# Side-chain changes in a minibinder for NrdI

The starting design is an 85-residue minibinder that lays two helices across a loop-rich surface of NrdI, the class Ib ribonucleoside-diphosphate reductase assembly flavoprotein.

Target sequence: MLIAYLSLTGNVRSFVKRTGLESVEINYSDPLFEVHESFVLIAPSYDDEITDIVSSFLNYKNNLDYLVGFVGSGNLNFDHNYCFNARDLAQKYDKPLLFTFEFSGTDEDVIYFKKEVKRLASTGIK

Starting design: MTREEILAKIADHEERIGNLYGPQSLLVFLFSKAMEKVRASGLSEAEKKKEKAEIWAFYSKPGNAAEEQVDKHMEAIAALKAELQ

Binder helix 1 runs from target F103 past Y46 to the acidic D47 and E49. Helix 2 returns over target Y28 and L8 toward R13 and S14. All structures and binding outcomes here are computed, and none is backed by experiment. Each candidate is built from and compared with the baseline, the best design so far.

## 1. What does R39→E/E67→D do?

Predicted binding is reduced. In the baseline, binder R39 forms a salt bridge with target D47, and E67 pairs with target R13 and K17. The candidate cannot be placed reliably. Repulsion from target D47 or aspartate's shorter reach could be responsible.

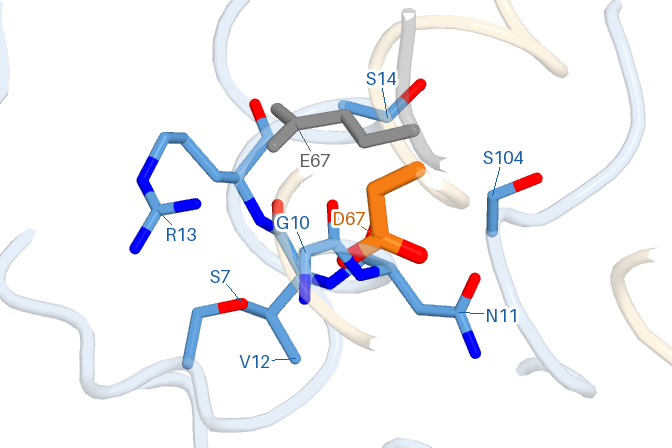
E67→D overlaid on the baseline pose, with the old side chain gray, the new one orange, and target residues including G10, R13 and S14 blue. Each close-up shows one of several predicted models, with close polar atoms joined by dashes; the text counts only contacts that most of the models share.

## 2. How does W56→I fare?

This candidate is predicted to bind worse. Binder W56 rests against target L6, L8, Y28 and I50, whereas isoleucine reaches only target Y28 and E49. The smaller side chain probably leaves this hydrophobic patch poorly filled, and new contacts elsewhere with target T9 do not compensate.

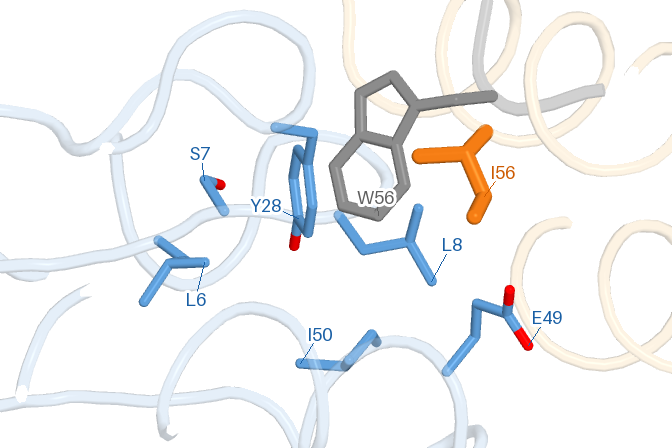
W56→I among target L6, L8, Y28, E49 and I50.

## 3. What follows from K52→L/G63→S?

Predicted binding is essentially unchanged, so the baseline stays. Leucine gives up binder K52's salt bridge with target E49, and serine 63 finds no lasting partner where glycine grazed target T9 and G10. That salt bridge appears dispensable here.

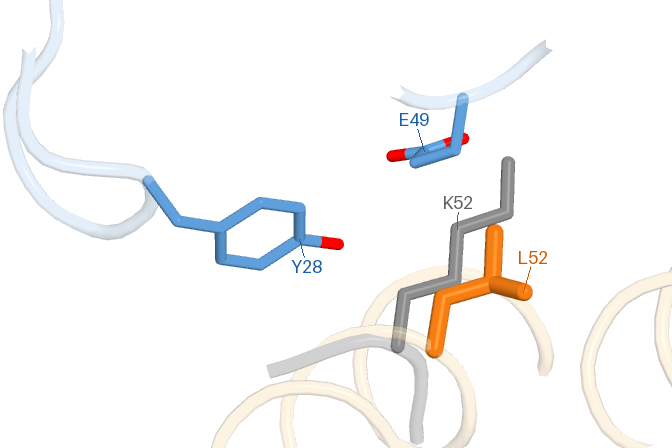
K52→L beside target Y28 and E49.

## 4. How does Y21→N/A53→H/E67→W compare?

Predicted affinity holds about level, and the changes are set aside. Binder position 21 loses its hydrogen bond to target S104, while H53 gains packing against target Y28 and S29. W67 trades glutamate's salt bridges for a hydrogen bond to the target T9 backbone. Gains and losses may cancel.

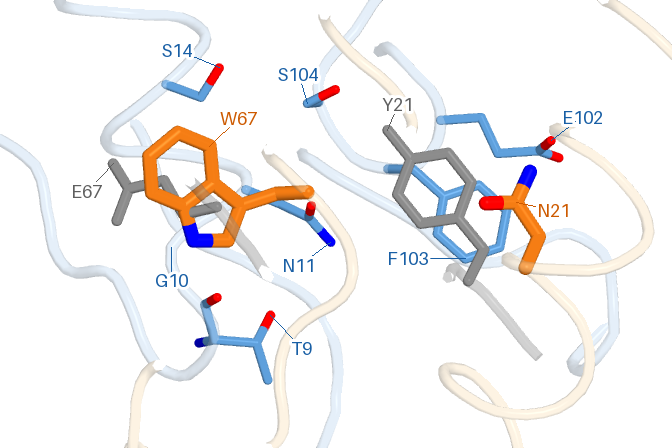
E67→W and Y21→N with target T9, G10, S14, F103 and S104.

## 5. What happens with V28→I?

The candidate is predicted to bind about as well, and valine stays. Both side chains lie against target Y46 and F78, so the extra carbon seems to fit without adding much.

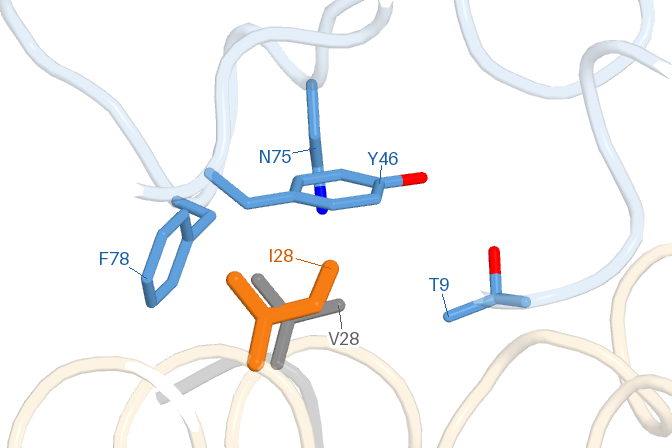
V28→I near target Y46 and F78.

## 6. What does A53→I do?

The change is predicted to boost binding. Binder A53 only brushes target Y28, but isoleucine settles against both Y28 and S29, plausibly filling a gap beside the aromatic ring. Binder K52 also gains contact with target Y28, and binder R39 adds a salt bridge to target E49. This candidate becomes the baseline.

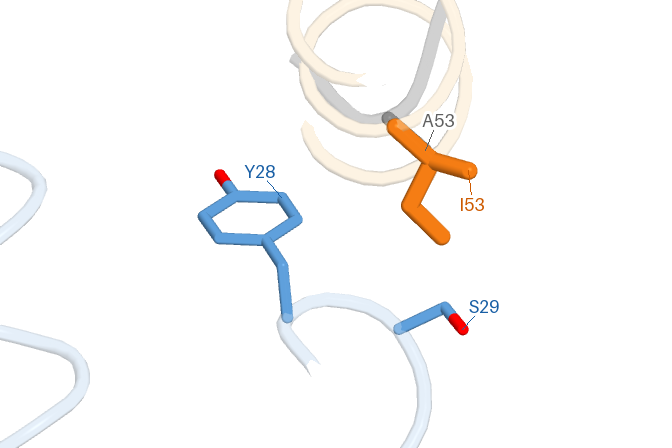
A53→I beside target Y28 and S29.

## 7. How does F29→Y/S32→K/W56→L fare?

Predicted affinity decreases sharply, and no dependable pose emerges. In the baseline, binder F29 has no regular partner, S32 hydrogen-bonds to target D47, and W56 covers target L6, S7, L8 and Y28. Shrinking the tryptophan may hurt as in candidate 2, but its share cannot be separated.

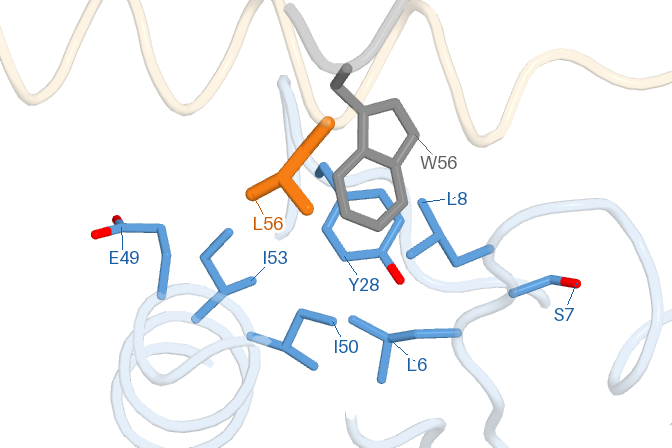
W56→L with target L6, S7, L8 and Y28.

## 8. What follows from S60→A/N64→Q/E67→Q?

Predicted binding is greatly improved, and all three changes enter the baseline. Binder A60 keeps serine's contact with target L8. Where N64 hydrogen-bonded to target R13, the longer Q64 bonds to the backbone of target L8 and lies against T9, with a bond between main chains there too. Binder Q67 replaces salt bridges to target R13 and K17 with hydrogen bonds to target N11, S14 and S104.

Glutamine can both donate and accept hydrogen bonds, which may suit this polar surface, though no single change can claim the gain.

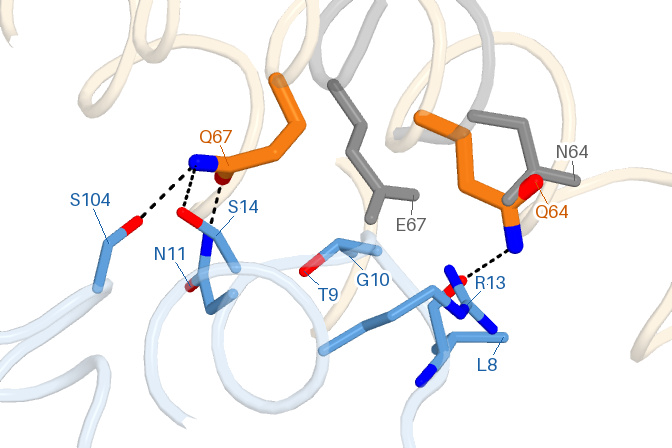
E67→Q and N64→Q with target L8, T9, N11, S14 and S104.

## 9. What happens with R39→N?

The change is predicted to diminish binding. Binder R39 forms salt bridges with target D47 and E49, while the short, neutral asparagine only hydrogen-bonds to E49. This acidic patch likely prefers a long, positive side chain. Farther away, binder Q64 also loses its bond to the target L8 backbone.

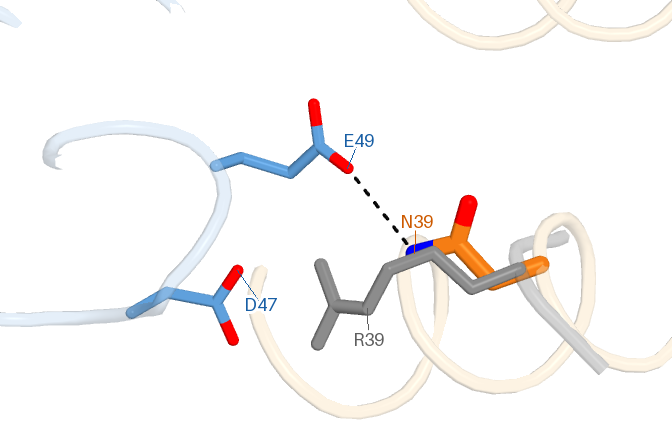
R39→N beside target D47 and E49.

## 10. How does M35→K compare?

It is predicted to bind much worse. Binder M35 leans on target E49, whereas lysine forms a salt bridge with target D47. Meanwhile, binder S32 loses its hold on target D47, and binder F31 leaves target Y46. Lysine may compete with serine for the same carboxylate, so a new salt bridge can cost more than it brings.

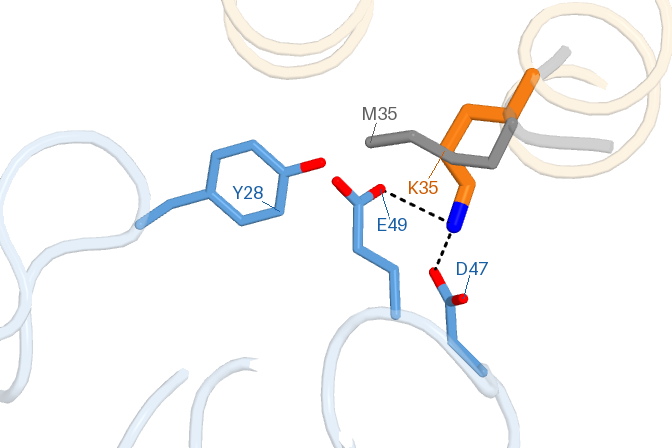
M35→K with target Y28, D47 and E49.

## 11. What does G63→P/Q64→N/Q67→M do?

Predicted binding is strongly reduced. Binder P63 loses glycine's faint contact with target T9, and the shorter N64 gives up the backbone bonds to target L8 and T9. M67 touches target N11 but makes none of glutamine's hydrogen bonds. Losing this polar network is a likely cause, and proline may also strain the helix.

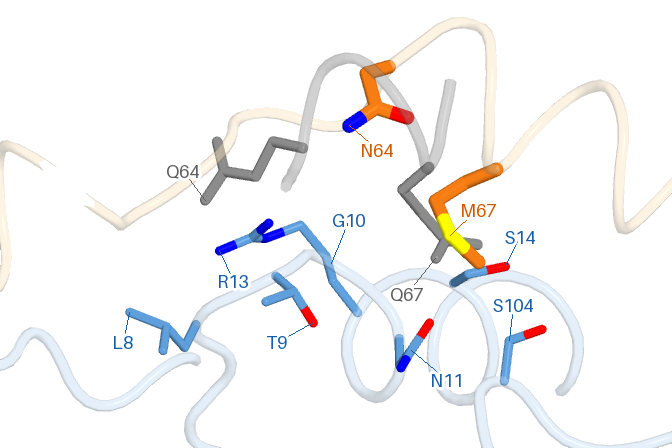
Q67→M and Q64→N with target L8, T9, N11, S14 and S104.

## 12. What follows from W56→M?

Predicted affinity decreases. Methionine keeps tryptophan's contacts with target L8 and Y28, but exchanges target L6 and I50 for target E49 and I53. Binder Y21 also loses its hydrogen bonding to target S104, as it does with W56→I. Hydrophobicity alone seems no substitute for the broad indole ring.

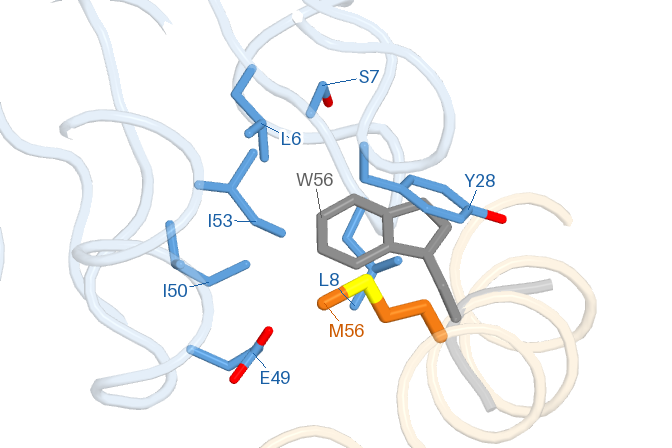
W56→M among target L6, L8, Y28, E49, I50 and I53.

## 13. How does K81→R fare?

Predicted binding is about the same, and lysine is kept. Either residue forms a salt bridge with target D107, so the two positive side chains appear interchangeable here.

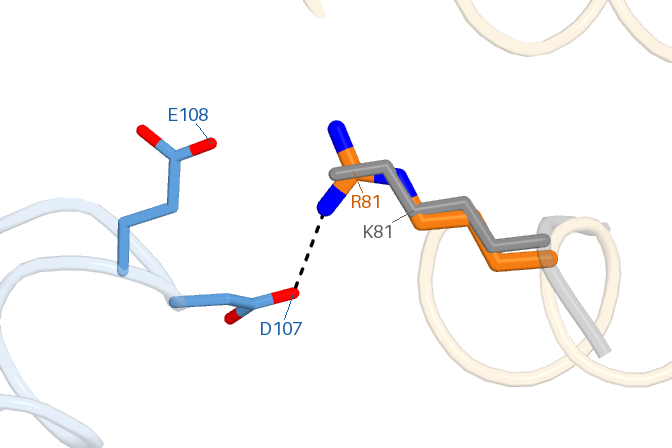
K81→R beside target D107 and E108.

## 14. What happens with S25→Y?

Predicted affinity scarcely moves, leaving the baseline in place. Binder S25 just grazes target N75 and F103, while tyrosine rests against F103. The contacts do not explain why the added packing brings no benefit.

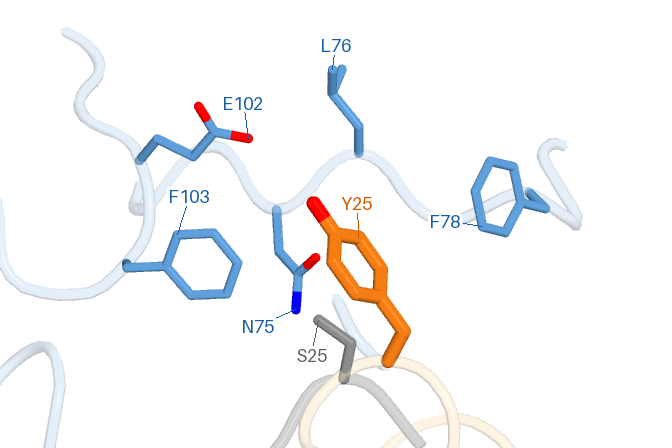
S25→Y near target N75, F78 and F103.

## 15. How does P23→I/K49→R compare?

The candidate is predicted to bind better, and both changes carry forward. Binder position 23 has no persistent target contact before or after. Binder K49 has none either, but arginine lies against target Y28 and hydrogen-bonds to its side chain and backbone. Arginine's flat, donor-rich tip could suit that tyrosine, although an indirect effect of removing proline from helix 1 is also possible.

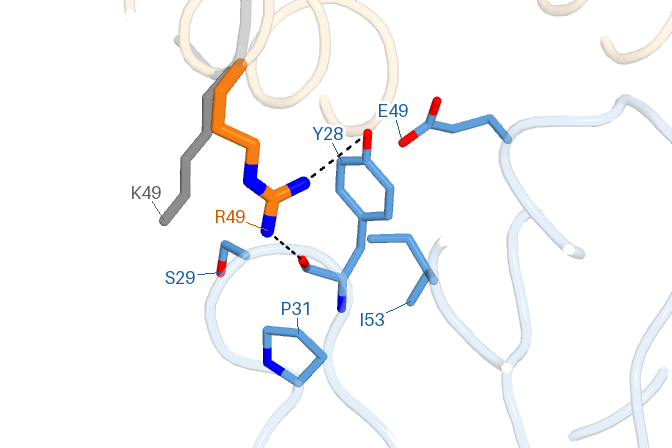
K49→R with target Y28, S29 and P31.

## 16. What does G63→Y/Q64→T/Q67→S do?

These changes are predicted to diminish binding severely, and the candidate's placement is uncertain. In the baseline, binder Q64 bonds to target L8 and T9, and Q67 to target N11, S14 and S104. Threonine and serine may be too short to do so, and tyrosine may crowd the spot where glycine skims target T9.

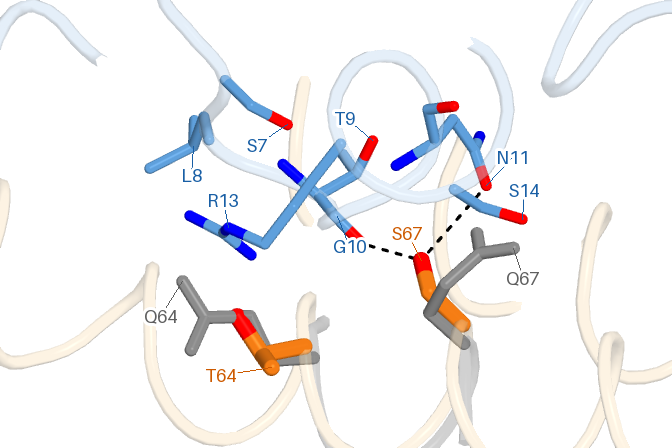
Q67→S and Q64→T with target L8, T9, N11 and S14.

## 17. What follows from S25→F/K52→N/W56→D?

Predicted affinity decreases greatly. The binder adopts a different pose, in which none of the new residues holds a target contact. Gone are binder S25's hydrogen bond to target N75, K52's contacts with target Y28 and E49, and W56's hydrophobic packing. Aspartate would be costly to bury in tryptophan's place, though all three changes may contribute.

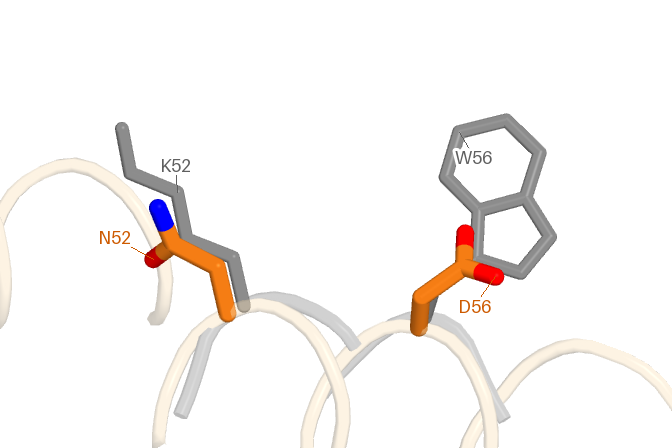
W56→D and K52→N, with the baseline binder overlaid on the new pose and no target residue near enough to draw.

## What this target wants from a binder

The best design overall is candidate 15, which is predicted to bind much better than the start through a confidently modelled interface. It carries P23→I/K49→R/A53→I/S60→A/N64→Q/E67→Q.

Final design: MTREEILAKIADHEERIGNLYGIQSLLVFLFSKAMEKVRASGLSEAEKRKEKIEIWAFYAKPGQAAQEQVDKHMEAIAALKAELQ

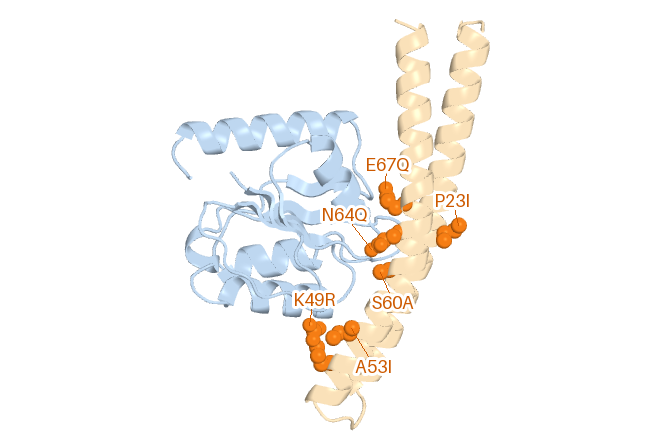
The final complex, with the target pale blue, the binder pale orange and side chains that differ from the start as orange spheres.

The predictions favor tryptophan at binder position 56, covering target L6, L8, Y28 and I50. They also favor fuller contact around target Y28, from isoleucine at binder position 53 and possibly arginine at 49, which is tested only alongside P23→I.

Along target L8 to S14, they favor long, neutral hydrogen-bonding side chains, namely glutamines at binder positions 64 and 67, introduced together with A60. At target D47 and E49, the preferred binder arrangement is a small polar S32, an uncharged M35 and a long, positive R39.

The predictions argue against shrinking binder W56, removing R39's charge, placing lysine at 35, or replacing the glutamine pair along with G63. Binder positions 25, 28 and 81 tolerate the single changes tried without predicted gain, so an added contact is best judged by what happens across the whole interface.